# Designing an antibody Fv against microplusin

The target is microplusin from Ixodidae: MKTFSCFLLVAFLCIDWAQSTELPRTCKLDDNARKVLIACVKETSGNEMMTKINAIGKTLNCGEDMECGIKKACTEFQGSLEKVGKGILQEEDVPKVRQIFNACLDKH

The starting Fv, with heavy (H:) and light (L:) chains each numbered sequentially: VH: QVQLQHSGGGLEQPGGSLRISCAASGFTIDNYAMSWVRQAPGKGLQWVSTIYLNIGRAHYADSVRGRFTVSRDTSKNMVYLQMNSLRVEDTALYYCVKEDFSSDFWGQGTLVTVSS VL: DIQMTQSPATLSVSPGETVTLSCRASQSIYSQVAWYRHKAGQAPMILVSGASTRASGAPARFSGSGYGTEFTLTITSLQSEDFAVYYCLQDFGYPDTFGQGTKVEVK

This is the structural model for those sequences.
Amino acid sequence: MKTFSCFLLVAFLCIDWAQSTELPRTCKLDDNARKVLIACVKETSGNEMMTKINAIGKTLNCGEDMECGIKKACTEFQGSLEKVGKGILQEEDVPKVRQIFNACLDKH
Amino acid sequence: QVQLQHSGGGLEQPGGSLRISCAASGFTIDNYAMSWVRQAPGKGLQWVSTIYLNIGRAHYADSVRGRFTVSRDTSKNMVYLQMNSLRVEDTALYYCVKEDFSSDFWGQGTLVTVSS
Amino acid sequence: DIQMTQSPATLSVSPGETVTLSCRASQSIYSQVAWYRHKAGQAPMILVSGASTRASGAPARFSGSGYGTEFTLTITSLQSEDFAVYYCLQDFGYPDTFGQGTKVEVK
């Protein structure tokens, strides 16, 4: 409802924003901010979550390099966790990943 | 148990409009990407659109962009496809799809026929 | 748009045989491929996601493999319900695109 109210108020937004003209906050970071985010995510995530994040990195041919993984997710997957996590994440993982990343972004 | 119930299909003329619906039960659509996929007679599967409710994004195939709009009513747990400026090539069986990371679930589909 | 090319177009086989279906992407799509079985008169059923992860509810006789541009679906010991059309789908980039399908039919 809120999303479509926004679309109705700005017709351009109803059409063009739906095509990923807005990237997640993580994708808008400069290099220094990204390094701070990565350090925070590694410190905040439990072992099970880090195993899944690293598995995504391996799928992207980034190994455990989270900076490589984030850059590819942002440039090649439009920052979509839903797409990059296919075959690796479970439904319950998505809110947890978002919570960790948002908390780290808000802290810094 | 997951169920996707279709409604709203039928016959329209070129240039006409039609809204088709997909009622979900056994899950809350807010938590999933919901997609429309169609199959024209004698043809393969074609992706039409996806809506990501948790980030408020929708994406469309080039052939329908500007003519079709996907929307939802979370209070009724329903997804809609509004089809405007219909063309004969839009004739197809339209499937509503609940997506998950390692699986998905498809409704039985609803037939839309566009002919003069 | 990313094109998905399936081969063969048609495969004539007997029940109990093992078959391998192929799908080639027009560019690297990492592992972002799903496989579907579509029996006439029924909705498509997902078999594999992420190139190699068997979907919940998919029979164990189905397995997927591949990375980059070349992907395969293997069906061991074909059952009567496996005579159907099979599609690969790339969900790496928009628009999502299906291959043209492989029809598996009884010999």
């Amino acid at each position: 409802m809120k999303t479509f109210s926004c679309f109705l108020l700005v017709a351009f937004l109803c059409i063009d924003w739906a095509q990923s003209t807005e990237l997640p906050r993580t994708c808008k970071l400069d290099d220094n901010a990204r390094k701070v985010l990565i350090a925070c995510v590694k410190e905040t995530s439990g072992n099970e979550m880090m195993t899944k994040i690293n598995a995504i990195g391996k799928t992207l041919n980034c190994g455990e390099d989270m900076e490589c993984g984030i850059k590819k997710a942002c440039t090649e997957f439009q920052g979509s966790l839903e797409k990059v996590g296919k075959g690796i994440l479970q439904e319950e993982d998505v809110p947890k990943v978002r919570q960790i990343f948002n908390a780290c972004l808000d802290k810094h | 148990q997951v169920q996707l119930q279709h409604s709203g299909g039928g016959l329209e003329q070129p240039g006409g409009s039609l809204r088709i619906s997909c009622a979900a039960s056994g899950f809350t659509i807010d938590n999933y990407a919901m997609s429309w996929v169609r199959q024209a007679p004698g043809k393969g599967l074609q992706w039409v659109s996806t809506i990501y409710l948790n980030i408020g994004r929708a994406h469309y195939a080039d052939s329908v962009r500007g003519r079709f709009t996907v929307s939802r009513d979370t209070s009724k747990n329903m997804v809609y496809l509004q089809m405007n400026s219909l063309r004969v090539e839009d004739t197809a069986l339209y499937y509503c799809v609940k997506e998950d990371f390692s699986s998905d679930f498809w409704g039985q589909g609803t037939l839309v026929t566009v002919s003069s | 748009d990313i094109q998905m090319t399936q081969s063969p177009a048609t495969l004539s086989v007997s029940p109990g045989e093992t078959v391998t279906l192929s799908c080639r992407a027009s560019q690297s799509i990492y592992s972002q491929v799903a496989w579907y079985r579509h029996k006439a008169g029924q909705a498509p059923m997902i078999l594999v996601s992420g190139a190699s992860t068997r979907a919940s509810g998919a029979p164990a006789r189905f397995s997927g493999s591949g990375y980059g541009t070349e992907f395969t679906l293997t069906i061991t010991s074909l059952q009567s319900e496996d005579f159907a059309v099979y599609y690969c789908l790339q969900d790496f980039g928009y628009p999502d695109t299906f291959g043209q399908g492989t029809k598996v039919e009884v010999k």

All structures and outcomes here are computed predictions, untested by experiment.

## Contacts with the target's glutamates

H:Tyr32 in CDR-H1 packs against and hydrogen-bonds to target Glu91, while H:Asp100 in CDR-H3 sits near that same negative charge. What does H:Y32N/H:D100T do to predicted affinity? It lowers it sharply, and the model cannot place the binder confidently. Losing the ring's bulk may outweigh any relief of repulsion. The starting design remains the running best.

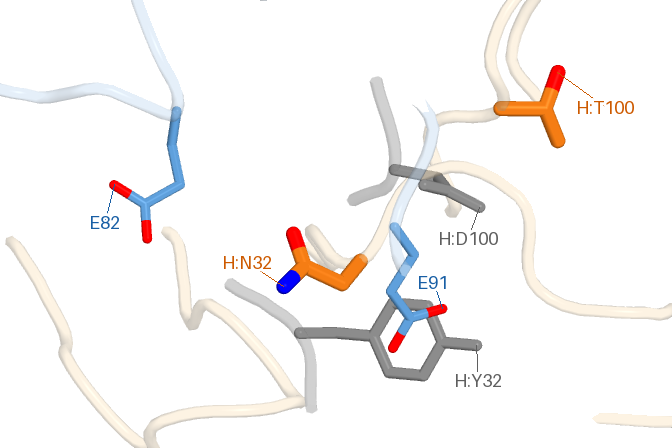
H:Y32N/H:D100T near target Glu82 and Glu91, with old side chains gray, new ones orange and target residues blue. In every panel, a dashed line is a polar contact in that particular model; the text follows the consensus of the predictions, so the two can differ.

H:Asn54 in CDR-H2 hydrogen-bonds to target Glu82. L:Tyr30 in CDR-L1 rests on target Leu60, Glu76 and Phe77 and hydrogen-bonds to Glu76. How is modelled binding affected by H:N54K/L:Y30N? Very negatively, with no reliable pose. Lysine could suit a glutamate, but asparagine probably cannot cover the tyrosine's patch. Both swaps are dropped.

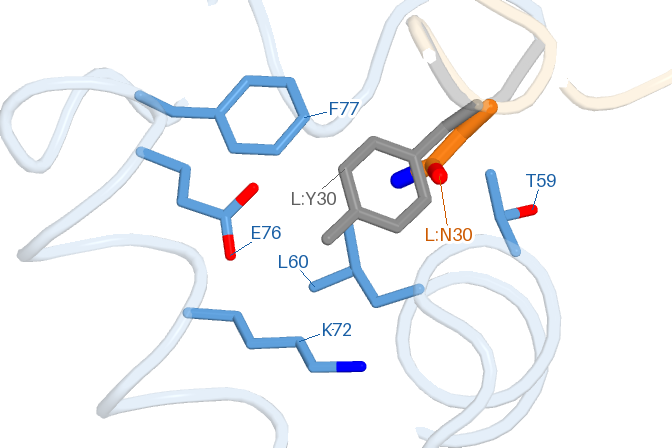
L:Y30N overlaid on the earlier pose, near target Leu60, Glu76 and Phe77.

H:Ile55 in CDR-H2 grazes target Arg98, and H:Asp100 lies near target Glu91. How does predicted affinity change with H:I55L/H:D100E? It falls steeply, and the placement becomes uncertain. The longer acid may bring like charges closer, though the leucine could also matter. Neither is kept.

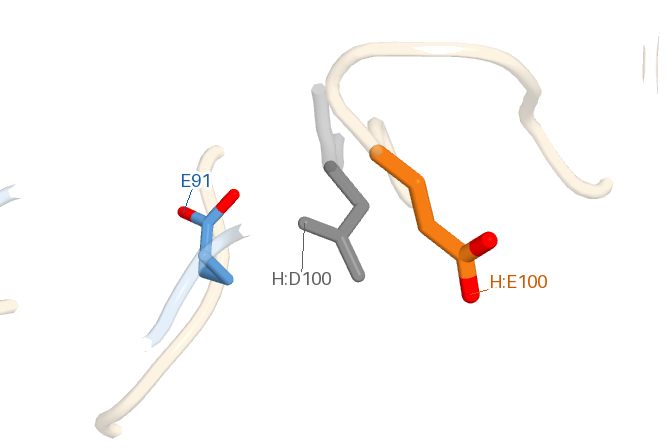
H:D100E beside target Glu91.

H:Tyr52 in CDR-H2 lies against target Glu82, and L:Gln32 in CDR-L1 against target Phe77. What does H:Y52L/L:Q32I do to expected affinity? It cuts it heavily, leaving no trustworthy pose. Branched aliphatic side chains may fit these partly polar surfaces poorly. The running best stands.

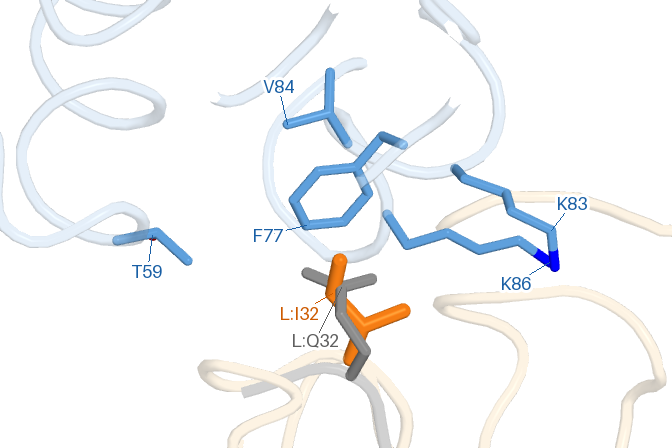
L:Q32I overlaid on the earlier pose, near target Phe77 and Lys83.

H:Y52F/H:I55V trims the hydroxyl from the ring on target Glu82 and shortens the side chain brushing target Arg98. How is predicted binding affected? It suffers badly, with no settled pose, and the pair is discarded. The contacts do not explain so large a loss from such small changes.

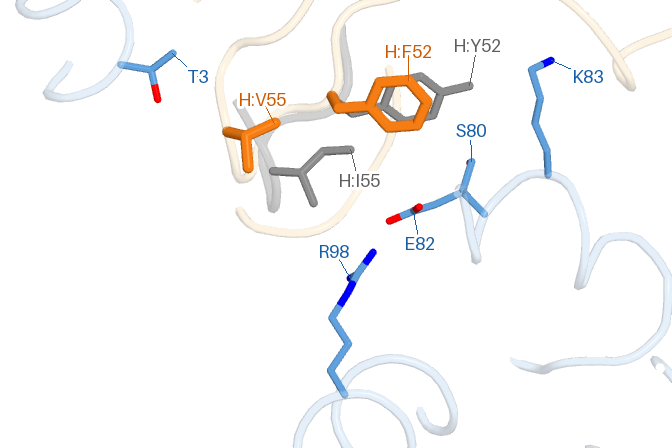
H:Y52F/H:I55V overlaid on the earlier pose, near target Glu82 and Arg98.

## Around the rim of the interface

L:Thr53 in CDR-L2 touches target Gly87 and hydrogen-bonds to its backbone, while H:Tyr32 covers target Glu91. What change in predicted affinity follows H:Y32S/L:T53S? It falls, and the binder's position is unclear. Serine retains a hydroxyl at each site but offers less packing surface, a plausible cost. Neither swap stays.

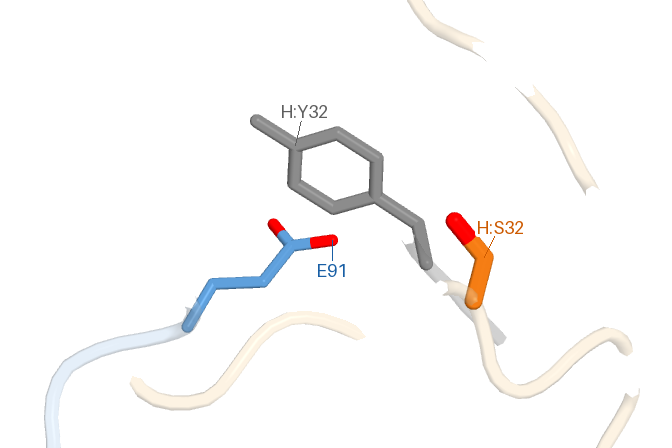
H:Y32S beside target Glu91.

L:Tyr94 in CDR-L3 leans on target Lys83, and H:Ile55 just reaches target Arg98. What does H:I55V/L:Y94F do to computed affinity? It lowers it greatly, with no dependable pose. Light position 94 may prefer a polar group, but the valine also appeared in an earlier loss and could be responsible. Both are set aside.

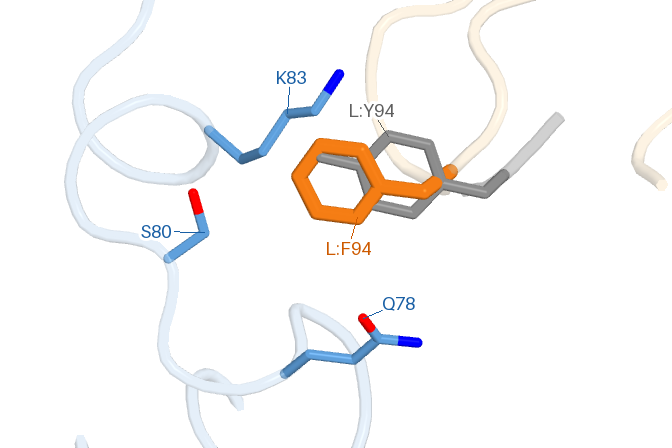
L:Y94F near target Gln78, Ser80 and Lys83.

L:Gly50 in CDR-L2 skims target Lys86 and Gly87, and H:Tyr32 bonds to target Glu91. How is modelled binding affected by H:Y32F/L:G50Q? It weakens greatly, and no pose is convincing. Phenylalanine cannot make the hydrogen bond, but glutamine crowding a glycine-sized space could equally explain the result. The running best is unchanged.

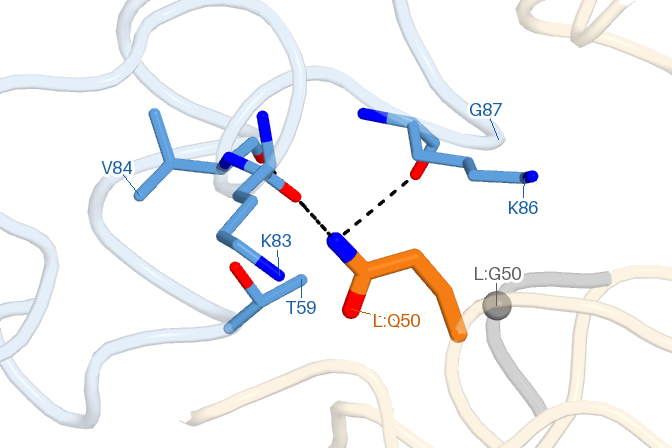
L:G50Q near target Lys86 and Gly87.

H:Gly56 in CDR-H2 has no lasting target contact, and L:Ser31 in CDR-L1 only brushes target Thr59. How does predicted affinity respond to H:G56S/L:S31E? It falls, the pose is uncertain, and the swaps are dropped. Contacts offer little explanation, although glycine may permit a loop shape that other residues resist.

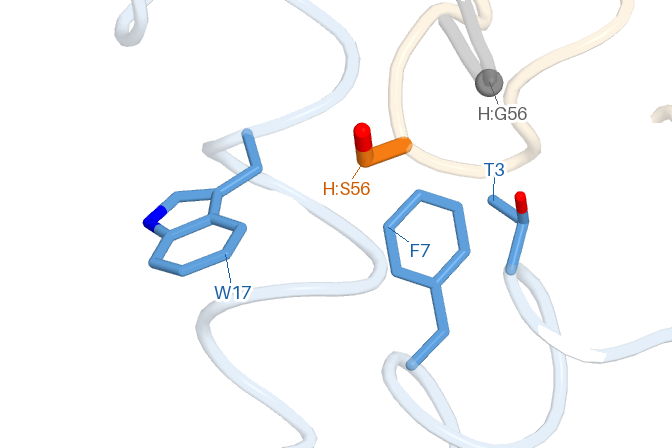
H:G56S overlaid on the earlier pose, near target Thr3, Phe7 and Trp17.

H:Arg57 in CDR-H2 hydrogen-bonds to the backbone of target Glu22 and Gln78, while H:Asp100 neighbours target Glu91. What does H:R57Y/H:D100H do to predicted affinity? It drives it far down, with no confident placement. Tyrosine probably cannot reproduce arginine's flexible reach and multiple donors, and histidine's effect is not separable. Neither carries forward.

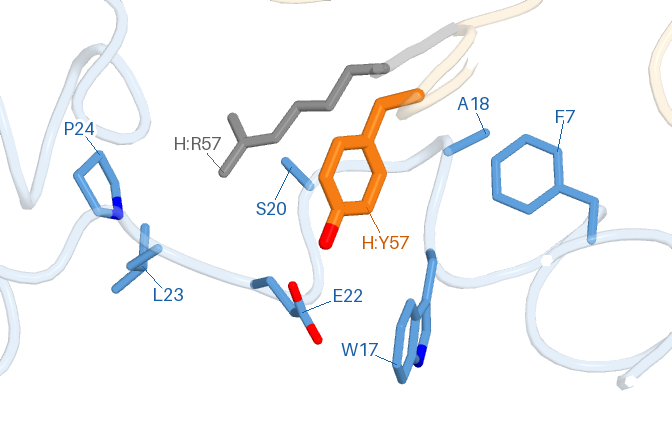
H:R57Y overlaid on the earlier pose, near target Trp17, Ser20 and Glu22.

## The CDR3 loops and their neighbours

H:Ser102 in CDR-H3 makes no steady contact, and L:Tyr94 packs against target Lys83. How is predicted binding affected by H:S102N/L:Y94N? Very positively, and this becomes the running best. The pose shifts, and L:Asn94 hydrogen-bonds to target Gln78 and Lys83, while H:Asn102 still has no steady partner. A compact amide seems to suit this polar spot, though neither swap is tested alone.

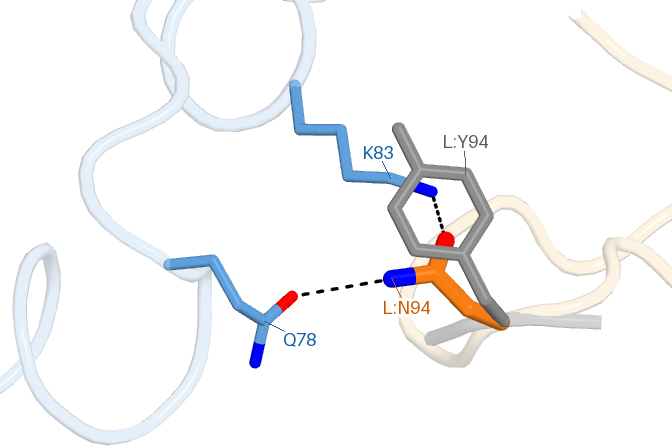
L:Y94N with target Gln78 and Lys83.

H:Phe101 in CDR-H3 now nestles among target Leu81, Glu82, Gly85, Leu89, Gln90, Glu91 and Val94. L:Gly93 in CDR-L3 grazes target Lys83. What happens to predicted affinity with H:F101W/L:G93H? It plunges, and the model finds no reliable pose. Either larger side chain may be too bulky for its site, so the running best keeps H:Phe101 and L:Gly93.

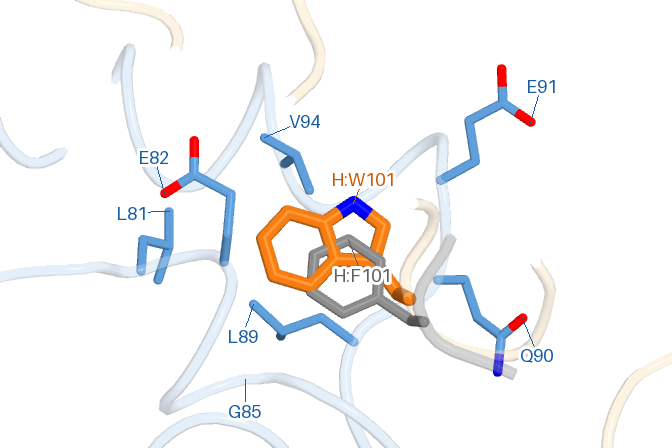
H:F101W among target Leu81, Gly85, Leu89 and Val94.

H:Gly56 sits clear of the target, and L:Ser31 lightly touches target Thr59. What does H:G56V/L:S31N do to expected affinity? It lowers it sharply. L:Asn31 packs on Thr59 and H:Val56 finds no steady partner. Elsewhere, the hydrogen bonds from H:Arg57 to target Glu22 and L:Asn94 to target Gln78 vanish, as does the H:Glu99 salt bridge to target Lys86. Valine may distort its loop and unsettle the fit. Both swaps are dropped.

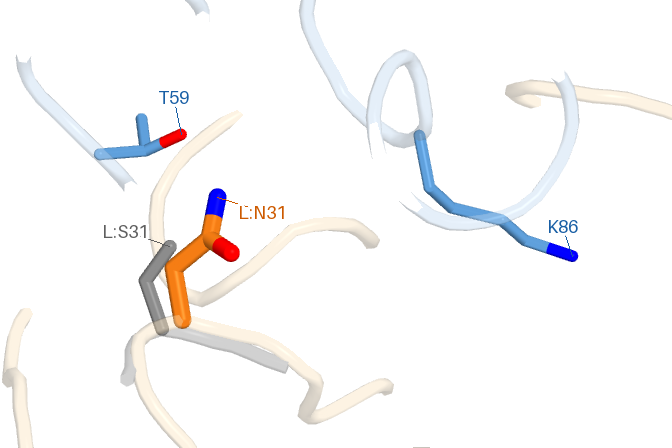
L:S31N near target Thr59 and Lys86.

H:Asp100 sits by target Glu91, and H:Phe101 fills the patch around target Leu89 and Val94. How is modelled binding affected by H:D100Q/H:F101V? It weakens severely. H:Gln100 packs on Glu91, but H:Val101 reaches only target Lys86 and Leu89, and H:Tyr32 loses its bond to Glu91. Lost packing probably outweighs the removal of a like charge. The running best holds.

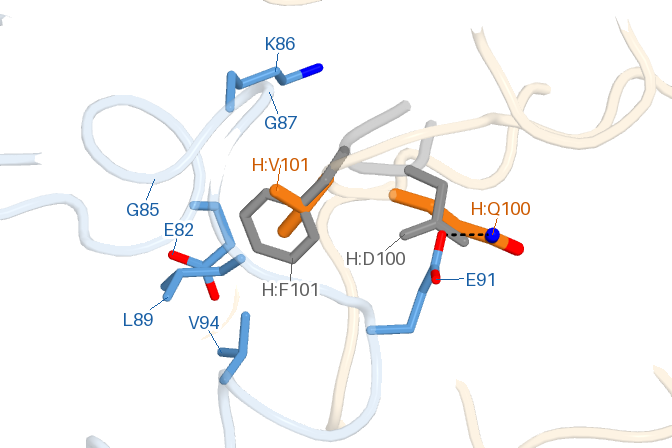
H:D100Q/H:F101V near target Lys86, Leu89, Glu91 and Val94.

H:Phe101 occupies that same patch, and L:Asn94 bonds to target Gln78 and Lys83. How does predicted affinity move with H:F101L/L:N94D? It falls a long way. Leucine keeps much of the packing, H:Asp100 now packs on target Glu91, and H:Asn102 bonds to the backbone of target Leu89. However, L:Asp94 merely grazes target Gln19, the L:Asp96 salt bridge to Lys83 breaks, and H:Arg57 releases target Glu22. A second acid near L:Asp96 may disrupt the polar network. Neither swap is retained.

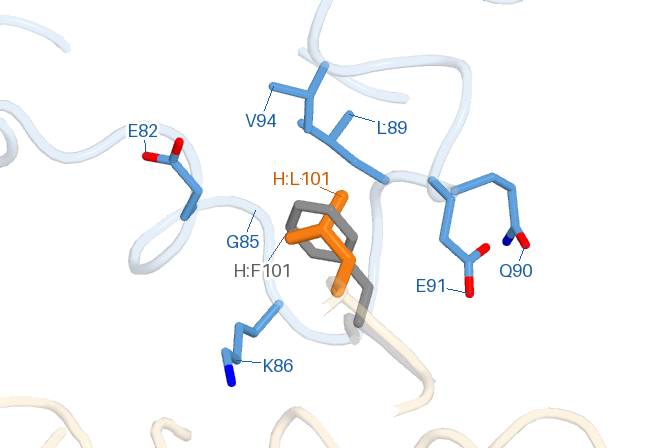
H:F101L among target Gly85, Leu89 and Val94.

## The CDR1 and CDR2 contacts

L:Tyr30 spans target Leu60, Glu76 and Phe77, while H:Gly56 has no steady partner. What does H:G56V/L:Y30N do to predicted affinity? It reduces it drastically, and the pair is discarded. No confident pose survives, as in the other trial with L:Asn30. The earlier H:Val56 variant kept a pose, which suggests that the tyrosine helps seat the binder.

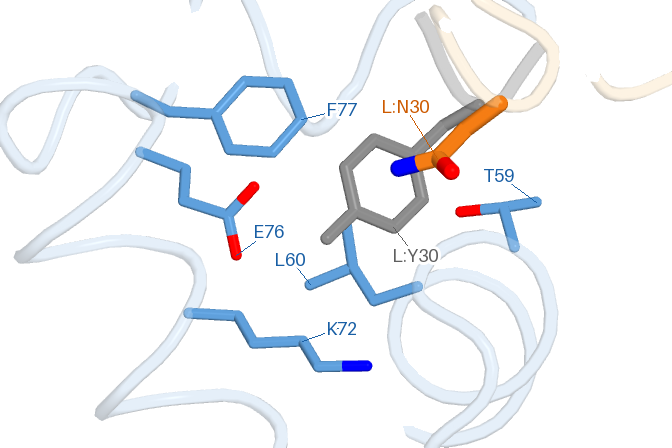
L:Y30N overlaid on the earlier pose, near target Leu60, Glu76 and Phe77.

H:Tyr32 packs against and bonds to target Glu91, and H:Leu53 in CDR-H2 touches target Glu82. How is predicted binding affected by H:Y32M/H:L53I? Positively, giving a new running best. H:Met32 gives up the hydrogen bond but packs on both glutamates, while H:Ile53 has no steady contact. H:Lys98 gains a salt bridge to Glu91, H:Phe101 packs on target Lys86, and L:Phe92 makes a backbone hydrogen bond to target Lys83. Flexible methionine may preserve packing while leaving room for H:Lys98, though the swaps share the credit.

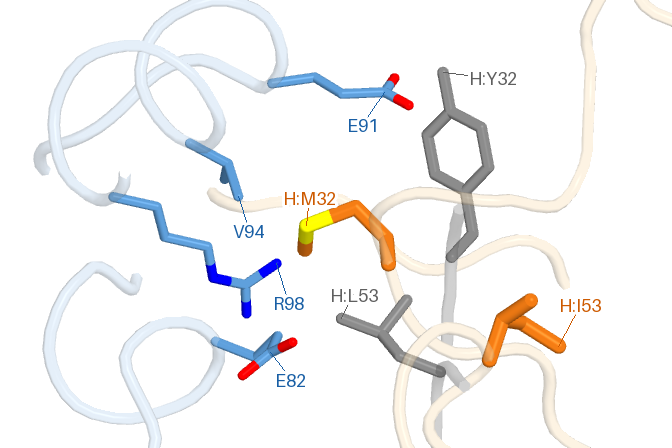
H:Y32M/H:L53I near target Glu82, Glu91, Val94 and Arg98.

## What microplusin wants from a binder

The overall best carries H:Y32M/H:L53I/H:S102N/L:Y94N, has a confidently modelled interface and is predicted to bind far better than the start: VH: QVQLQHSGGGLEQPGGSLRISCAASGFTIDNMAMSWVRQAPGKGLQWVSTIYINIGRAHYADSVRGRFTVSRDTSKNMVYLQMNSLRVEDTALYYCVKEDFNSDFWGQGTLVTVSS VL: DIQMTQSPATLSVSPGETVTLSCRASQSIYSQVAWYRHKAGQAPMILVSGASTRASGAPARFSGSGYGTEFTLTITSLQSEDFAVYYCLQDFGNPDTFGQGTKVEVK

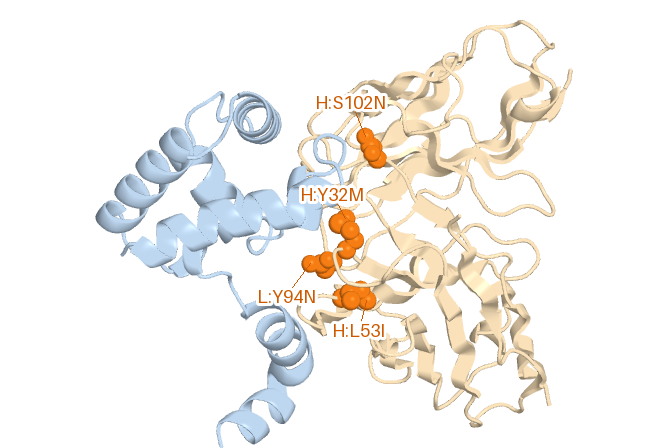
The final complex, with the target pale blue, the binder pale orange and changed side chains as orange spheres.

The predictions favor aromatic anchors on two patches: H:Phe101 around target Gly85, Leu89 and Val94, and L:Tyr30, joined by L:Phe92, at target Glu76 and Phe77. H:Tyr52 and H:Met32 pack along target Glu82, with the methionine also reaching Glu91.

Around these anchors, the models favor matched charges: H:Lys98 with target Glu91, H:Glu99 with target Lys86, and L:Asp96 with target Lys83. A small neutral amide at L:Asn94 suits target Gln78 and Lys83, while H:Arg57, L:Thr53 and framework L:Tyr67 bond to the target's backbone.

The predictions argue against resizing H:Phe101, shrinking L:Tyr30, putting an acid at light position 94, or replacing H:Gly56, L:Gly50 or L:Gly93. Even H:Asp100, despite the like charge nearby, is replaced only in variants that fare worse. Because every trial pairs swaps, these preferences for individual positions remain inferences.